Student: How does a binder grip a surface where acidic side chains, which are costly to pull out of water, lie among tryptophans and histidines? That is the problem at this site on a bacterial SMI1/KNR4 family protein.

The target is: MNKDLEAFKEHLSWLIHPSQIDTVSEAEISLSPKFTDTFPILTDLISQARVLNLDIDHQPHRLFSWTNKNHEIFGWLNKTEPDFTSPLPFIEEHRLLLDEIGGIRESFNQPHPSLSNNQEFMFLGSECSLGINDWDDHYEDLCNNENQLPIDFKNFITFVIEANGNATVYDPKTKEVFLFAHDHAFDNVDFLENQPEYTFHTFHNITYFADYVEALAQEWKNELL

The starting nanobody is: DVQLVESGGGLVQAGGSLGLSCAASGTISGYFLWGWYRQAPGKQREMVATSLSDDRSIYADSAKGRFTISRDNAKNTVYLQMNSLKPEDTAVYYCNYFVWPGRGGSEKYWGQGTQVTVSS

Predicted complex (target, then binder):
Amino acid sequence: MNKDLEAFKEHLSWLIHPSQIDTVSEAEISLSPKFTDTFPILTDLISQARVLNLDIDHQPHRLFSWTNKNHEIFGWLNKTEPDFTSPLPFIEEHRLLLDEIGGIRESFNQPHPSLSNNQEFMFLGSECSLGINDWDDHYEDLCNNENQLPIDFKNFITFVIEANGNATVYDPKTKEVFLFAHDHAFDNVDFLENQPEYTFHTFHNITYFADYVEALAQEWKNELL
Amino acid sequence: DVQLVESGGGLVQAGGSLGLSCAASGTISGYFLWGWYRQAPGKQREMVATSLSDDRSIYADSAKGRFTISRDNAKNTVYLQMNSLKPEDTAVYYCNYFVWPGRGGSEKYWGQGTQVTVSS
């Protein structure tokens, strides 16, 4: 009886009924030198994971599981998308992440969140979208009414969506990450200068997409037993 | 599915007042923006006032001090009280409901619009 599969079923059966799980097998993850160079903290975190391959509704997934300091299992359900194609201008670092570990479909028992809360997905290529999660008109209206010059957001990629509509995005030209949020969700963000309140924010000590991924990995690694 | 029904538009003399209302049929759970936009002939549609689901209100500069947005959740209705109207306020006023219902992504609904005409 696999404890990681039992923990997954306990925490995620509200989303994925056990009858949707077609196959389960143990797995090892081999990470390329390029992945290891790009994401050293994430590499260390993944190297400590127990990994199961799951087919859910005939779609390939990976369950990454860890044990925290309270002896509870916490983890990521990642979706691998081998046939996925997209016209979105994903940066190399994002493609590398998706190719080697997949995007996060769902998390359970996550550490106290400092980057996103109650998120619908993270990084998952098929769920990413262009722009700022349909906040486009609202943002431009606020900028016009406050005589602020809007930043050029139309080519940004939304790679995290929270259930309340907050979105985390990056500029594919600069690789810079921003939070677009209609509320204050976290202590570790600041309003972007010369922009309306409750639009773009920056994260403390996070500039680029790779920094964001590494900050997420560090947050999870801090809870390892 | 949400449908928006607007009322209250019409013709008024400069300095006058009008109240607009927008009733929604049905509800969708989630964070929402519910408000009013307007479009004058030959101009782009612009936000006038927006009521947020957390009870904050946002106003365009052109509306501040003259217009008041309010919401009655029991009647599922949003209101725009427009005072001290100017000829420049002449436009079609649209109700807009924008919502994030969870894993279904975002949804946006518009009313058909109501004409407000302010004569000089």
């Amino acid at each position: 009886m696999n404890k990681d599969l039992e923990a997954f079923k306990e925490h995620l059966s509200w989303l994925i009924h056990p009858s949707q799980i077609d196959t389960v097998s143990e797995a090892e993850i081999s990470l390329s030198p390029k992945f290891t160079d790009t994401f050293p903290i994430l590499t260390d975190l993944i190297s400590q994971a127990r990994v199961l391959n799951l087919d859910i509704d005939h779609q390939p997934h990976r369950l990454f599981s860890w044990t925290n300091k309270n002896h509870e299992i916490f983890g990521w359900l990642n979706k691998t998308e081998p046939d996925f194609t997209s016209p979105l201008p994903f940066i190399e670092e994002h493609r590398l992440l998706l190719d080697e570990i997949g995007g996060i479909r769902e998390s359970f028992n996550q550490p106290h969140p400092s980057l996103s809360n109650n998120q619908e997905f993270m990084f998952l290529g098929s769920e990413c979208s262009l722009g700022i999660n349909d906040w486009d008109d609202h943002y431009e209206d606020l900028c016009n009414n406050e005589n602020q010059l809007p930043i050029d957001f139309k080519n940004f990629i939304t790679f995290v969506i929270e259930a309340n509509g907050n979105a985390t995005v990056y500029d594919p030209k600069t690789k810079e990450v921003f939070l677009f949020a209609h509320d204050h969700a976290f202590d570790n963000v600041d309003f972007l200068e010369n922009q309306p309140e409750y639009t773009f924010h920056t994260f403390h000590n996070i500039t680029y997409f790779a920094d964001y991924v590494e900050a997420l990995a560090q947050e999870w690694k801090n809870e390892l037993l | 599915d949400v449908q928006l029904v607007e009322s209250g538009g019409g013709l008024v003399q400069a300095g006058g007042s009008l109240g607009l209302s927008c009733a929604a049929s049905g509800t969708i759970s989630g964070y929402f923006l519910w408000g009013w936009y307007r479009q004058a002939p030959g101009k782009q549609r612009e936000m006038v006032a927006t009521s947020l689901s957390d009870d904050r209100s946002i106003y365009a500069d052109s509306a501040k001090g003259r217009f008041t947005i309010s919401r009655d959740n029991a009647k599922n209705t949003v209101y725009l009280q427009m005072n001290s109207l100017k000829p420049e306020d002449t436009a079609v006023y649209y109700c807009n409901y924008f919502v994030w219902p969870g894993r279904g992504g975002s949804e946006k609904y518009w009313g058909q619009g109501t004409q407000v005409t302010v004569s000089s």

Tutor: It has to repay that cost through packing and polar partners. All structures and outcomes we discuss are computed predictions, not measurements. Numbering runs sequentially along each chain, without an antibody scheme. The starting nanobody has no reliably predicted position on the target.

Student: What does the binder's Arg56 to Gly do, in CDR2?

Tutor: It is a predicted loss. Glycine removes a positive charge and loosens the backbone, but neither design docks convincingly, so contacts cannot explain it.

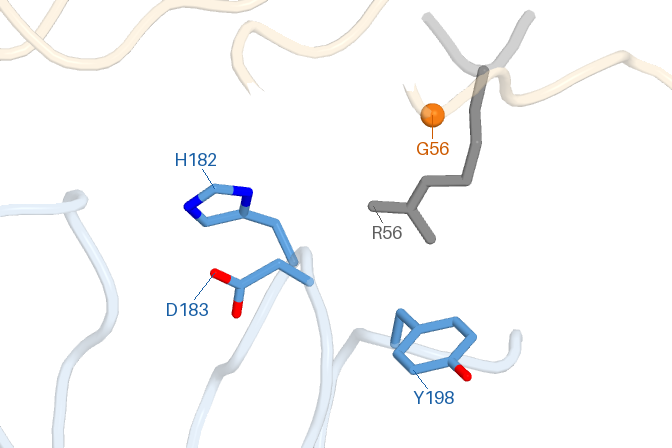
Arg56 to Gly, with the old side chain gray, the new residue orange, and target His182, Asp183 and Tyr198 blue. These views use one predicted model apiece and draw its polar contacts as dashes; a bond that most other predictions lack is treated as absent in the text.

Student: And Leu33 to Ile, in CDR1?

Tutor: Predicted binding is essentially unchanged. The hydrophobic side chain branches differently, placement stays uncertain, and the starting design remains the current lead.

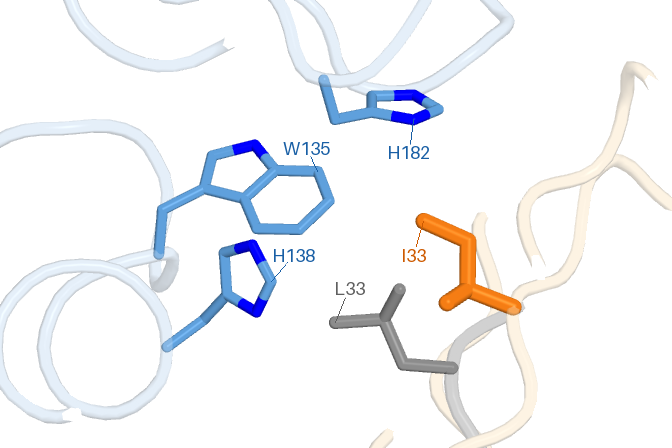
Leu33 to Ile, with target Trp135, His138 and His182.

Student: What about Arg56 to Tyr?

Tutor: That is expected to hurt. An aromatic ring replaces the charge, still without a dependable interface to interpret.

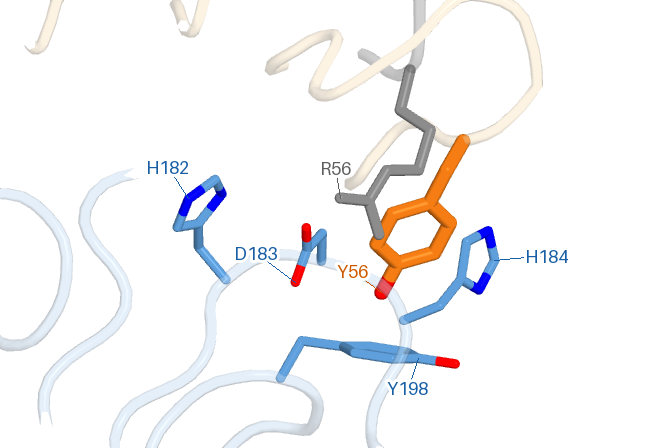
Arg56 to Tyr, with target His182, Asp183 and Tyr198.

Student: And Tyr31 to Phe, in CDR1?

Tutor: A predicted gain, and this variant becomes the current lead. The nanobody now settles into place, with Phe31 against the target's Trp135, Asn164 and His182. Only a hydroxyl is removed, which suggests that this spot accepts the ring but accommodates its polar tip poorly.

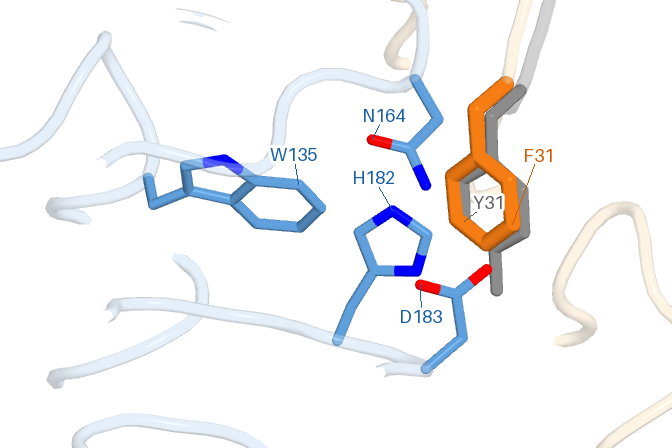
Tyr31 to Phe, with target Trp135, Asn164 and His182.

Student: Keeping Phe31, what does Ser106 to Phe do in CDR3?

Tutor: It is expected to hurt badly. Ser106 touches and hydrogen-bonds to the target's Asp134. Phenylalanine cannot make that bond and may crowd the carboxylate, and the docking becomes uncertain.

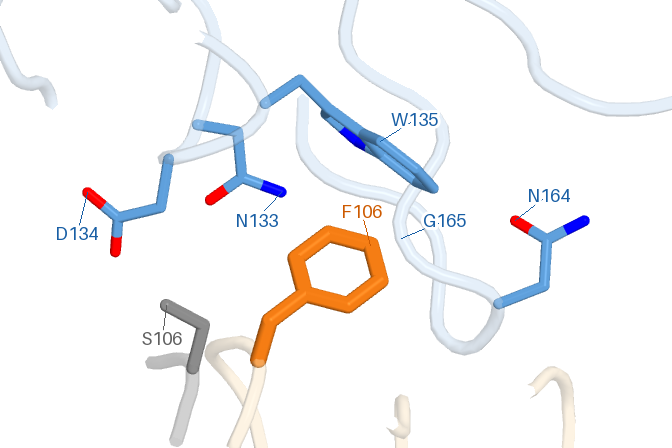
Ser106 to Phe, with target Asn133, Asp134 and Trp135.

Student: How about Asp54 to Tyr, in CDR2?

Tutor: This is a predicted loss. Neither residue keeps contact with the target, so the effect is probably indirect. The binder's Arg56 gains packing against target Tyr198, but Arg56 and Trp100 lose their hydrogen bonds to the target backbone at His182 and Asn133, respectively.

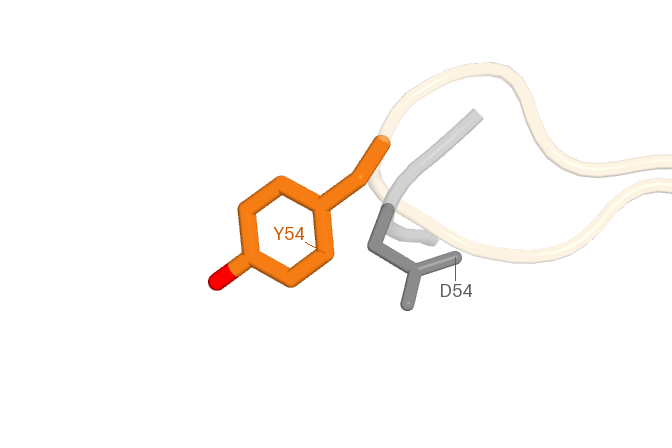
Asp54 to Tyr, with the old binder overlaid on the new pose and no target residue near enough to draw.

Student: And Arg56 to Lys?

Tutor: The predicted loss is large. In the current lead, Arg56 bonds to the target's His182 backbone and rests against Asp183. Lysine keeps the charge, yet no clear binding mode survives, so arginine's reach and flat, hydrogen-bonding guanidinium group probably matter.

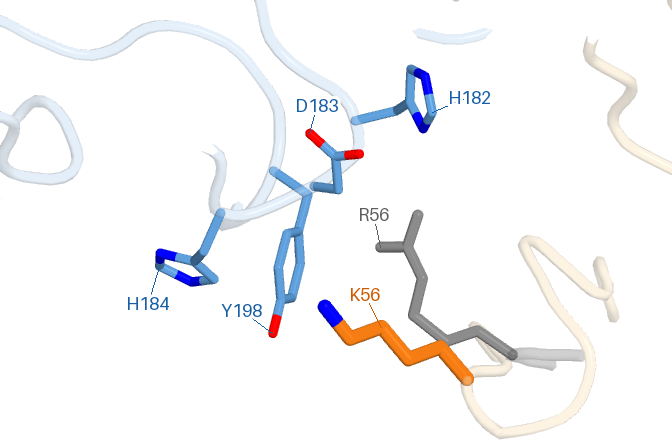
Arg56 to Lys, with target His182, Asp183 and Tyr198.

Student: What of Arg56 to Asn?

Tutor: Again a large predicted loss, with no trustworthy placement. Asparagine can donate hydrogen bonds, but it is neutral and likely too short to replace arginine's contacts.

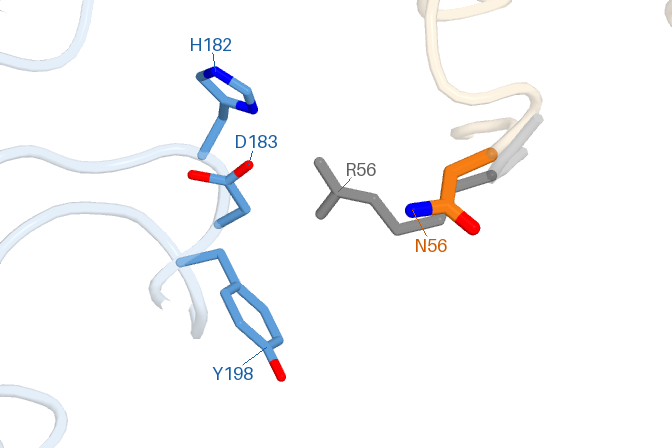
Arg56 to Asn, with target His182, Asp183 and Tyr198.

Student: In CDR3, what does Arg103 to Pro do?

Tutor: It is expected to hurt severely. Arg103 forms a salt bridge with target Glu106 and lies against Glu120, with hydrogen bonds involving both its own backbone and that of Glu120. Proline lacks the charge and the backbone NH, which may be why the interface becomes undefined.

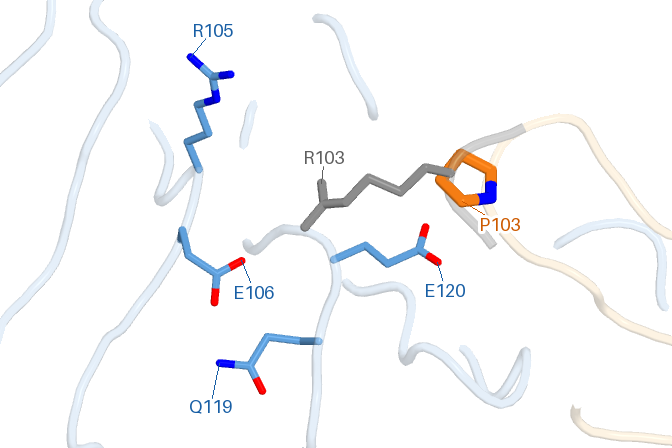
Arg103 to Pro, with target Glu106 and Glu120.

Student: And Phe31 to Ser?

Tutor: That mutation brings a predicted loss. Serine still touches target Asn164 and adds a bond to its backbone, but gives up Trp135 and His182. Elsewhere, the binder's Arg56 picks up target Tyr198, while Ser106 loses its packing against target Asp134. The new bond apparently cannot replace the ring.

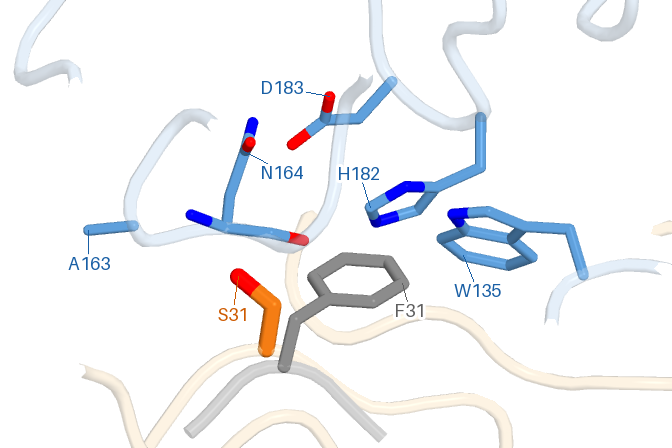
Phe31 to Ser, with target Trp135, Asn164 and His182.

Student: What happens with Ser106 to Ala?

Tutor: A large loss is predicted, and the docking turns unreliable. Alanine removes just the hydroxyl that bonds to target Asp134. Since small and bulky replacements both suffer, that bond looks important.

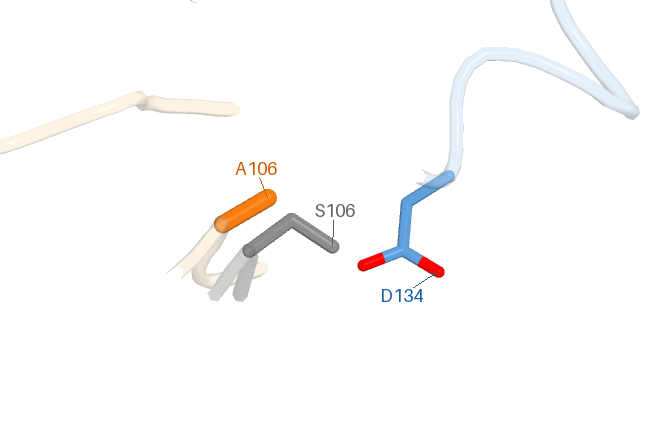
Ser106 to Ala, with target Asp134.

Student: And Phe31 to Leu?

Tutor: Leucine is expected to hurt greatly, leaving the nanobody without a settled position. Hydrophobicity alone seems insufficient, and a flat ring may fit against target Trp135 and His182 better than a branched chain.

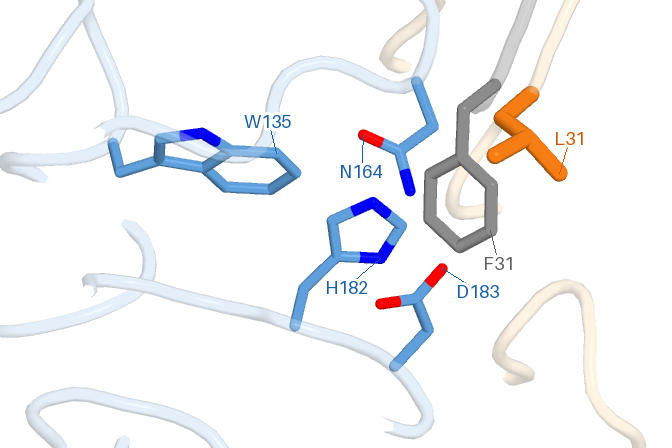
Phe31 to Leu, with target Trp135, Asn164 and His182.

Student: How does Phe31 to Gly fare?

Tutor: It gives a predicted loss, though a smaller one than leucine. The ring is gone and placement is doubtful. The contacts do not explain why leucine costs more.

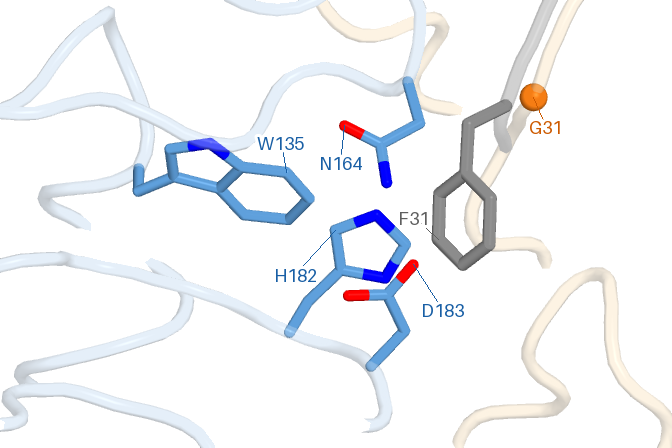
Phe31 to Gly, with target Trp135, Asn164 and His182.

Student: What about Arg103 to Tyr?

Tutor: The predicted loss is heavy, and no dependable interface remains. Neutral tyrosine cannot form the salt bridge to target Glu106, and its rigid ring may fit poorly along Glu120.

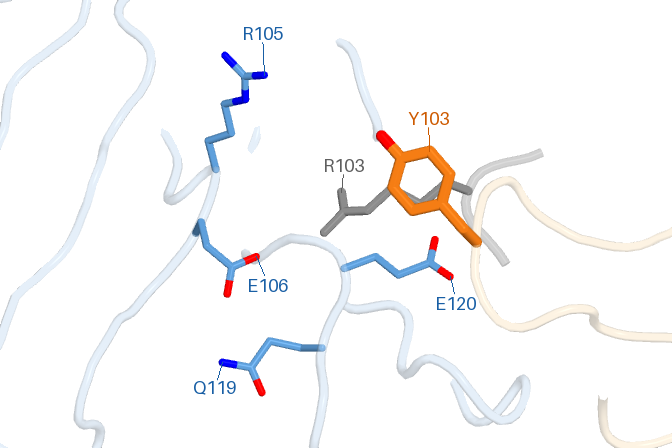
Arg103 to Tyr, with target Glu106 and Glu120.

Student: And Leu52 to Tyr, in CDR2?

Tutor: A large predicted gain makes this variant the current lead. Leu52 has no lasting target contact, whereas Tyr52 hydrogen-bonds to the target's His138 and packs against both His138 and His182. The longer side chain plausibly spans a gap, offering the histidines both a ring and a polar partner.

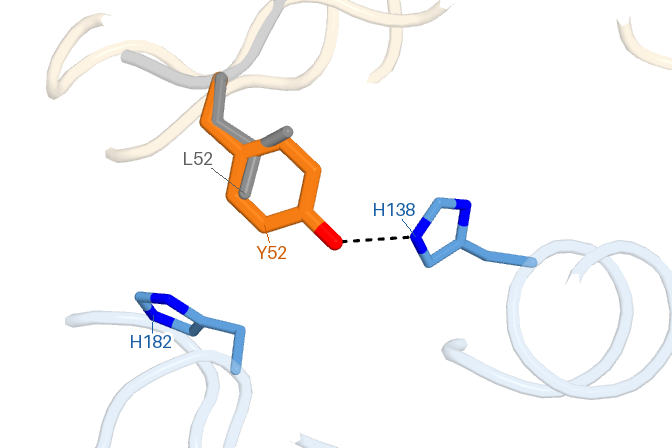
Leu52 to Tyr, with target His138 and His182.

Student: With Phe31 and Tyr52 in place, what does Arg103 to Ala do?

Tutor: It is expected to hurt considerably. In this lead, Arg103's one steady contact is a bond from its backbone to target Glu120, which alanine only grazes. Alanine has the same backbone groups, so arginine's side chain may help hold the loop near this acidic patch.

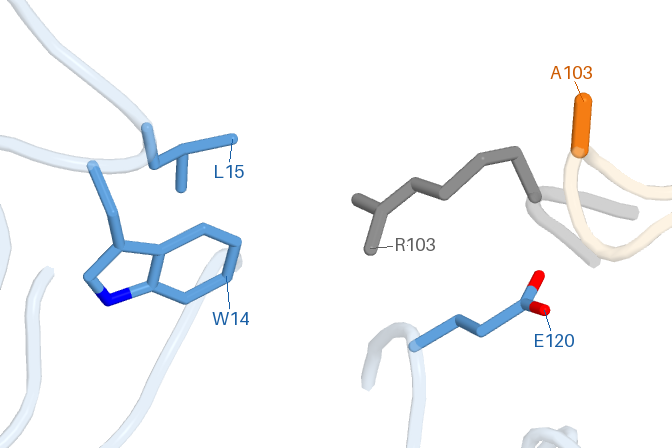
Arg103 to Ala, with target Trp14, Leu15 and Glu120.

Student: And Gly102 to Tyr, next door in CDR3?

Tutor: This is expected to help, and it joins the current lead. Glycine scarcely reaches target Glu120, while tyrosine lies against Trp14, Glu120 and Ala163. The binder's Arg103 also gains contact with target Leu15. The ring probably covers surface that glycine leaves unused.

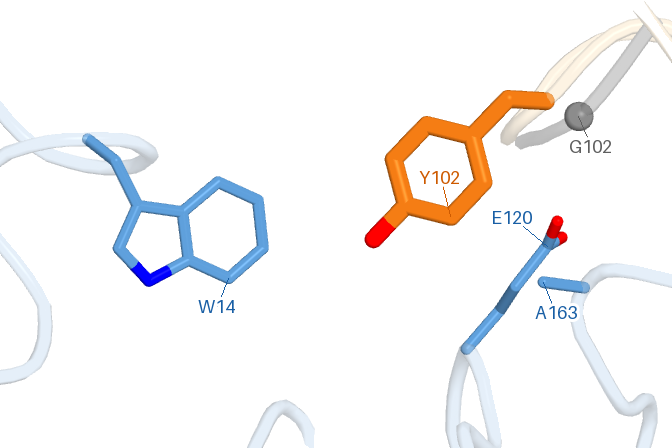
Gly102 to Tyr, with target Trp14, Glu120 and Ala163.

Student: Which design comes out best overall?

Tutor: The one combining Tyr31 to Phe, Leu52 to Tyr and Gly102 to Tyr. It has a confidently modelled interface and a large predicted gain over the start.

Its sequence is: DVQLVESGGGLVQAGGSLGLSCAASGTISGFFLWGWYRQAPGKQREMVATSYSDDRSIYADSAKGRFTISRDNAKNTVYLQMNSLKPEDTAVYYCNYFVWPYRGGSEKYWGQGTQVTVSS

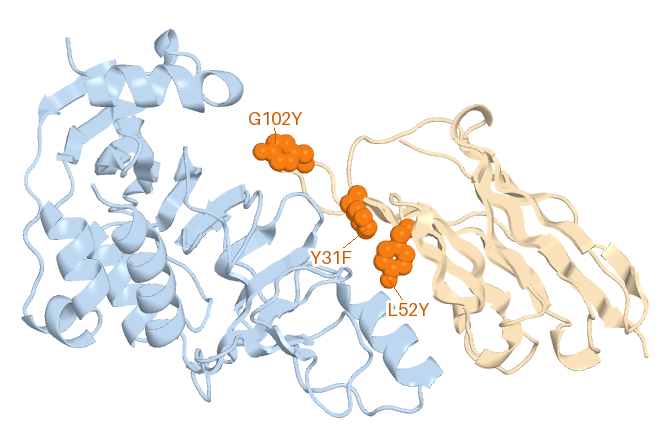
The final complex, with the target pale blue, the binder pale orange, and the side chains that differ from the start as orange spheres.

Student: So what does this target want from a binder?

Tutor: The predictions favor aromatic rings matched to their surroundings: Phe31, without a hydroxyl, against target Trp135 and His182; Tyr52 bonding to target His138; and Tyr102 beside target Trp14. They also favor specific partners near the acidic residues: Arg56 at target His182 and Asp183, Arg103 at Glu106 and Glu120, and the small hydroxyl of Ser106 at Asp134.

Other modelled contacts surround these, though no variant establishes their worth. The binder's Leu33 and Trp100 meet target Trp135, Phe98 meets Asp134, and Lys108 pairs with Asp137. Framework Tyr37 and Met47 engage target Asp141, while the backbones of binder Tyr59 and Asp61 bond to target Asn145.

The predictions disfavor nonaromatic replacements at binder position 31, nonpolar ones at 106, and tyrosine at 54, where it finds no steady partner. They also argue against replacing either arginine, even with positively charged lysine at 56.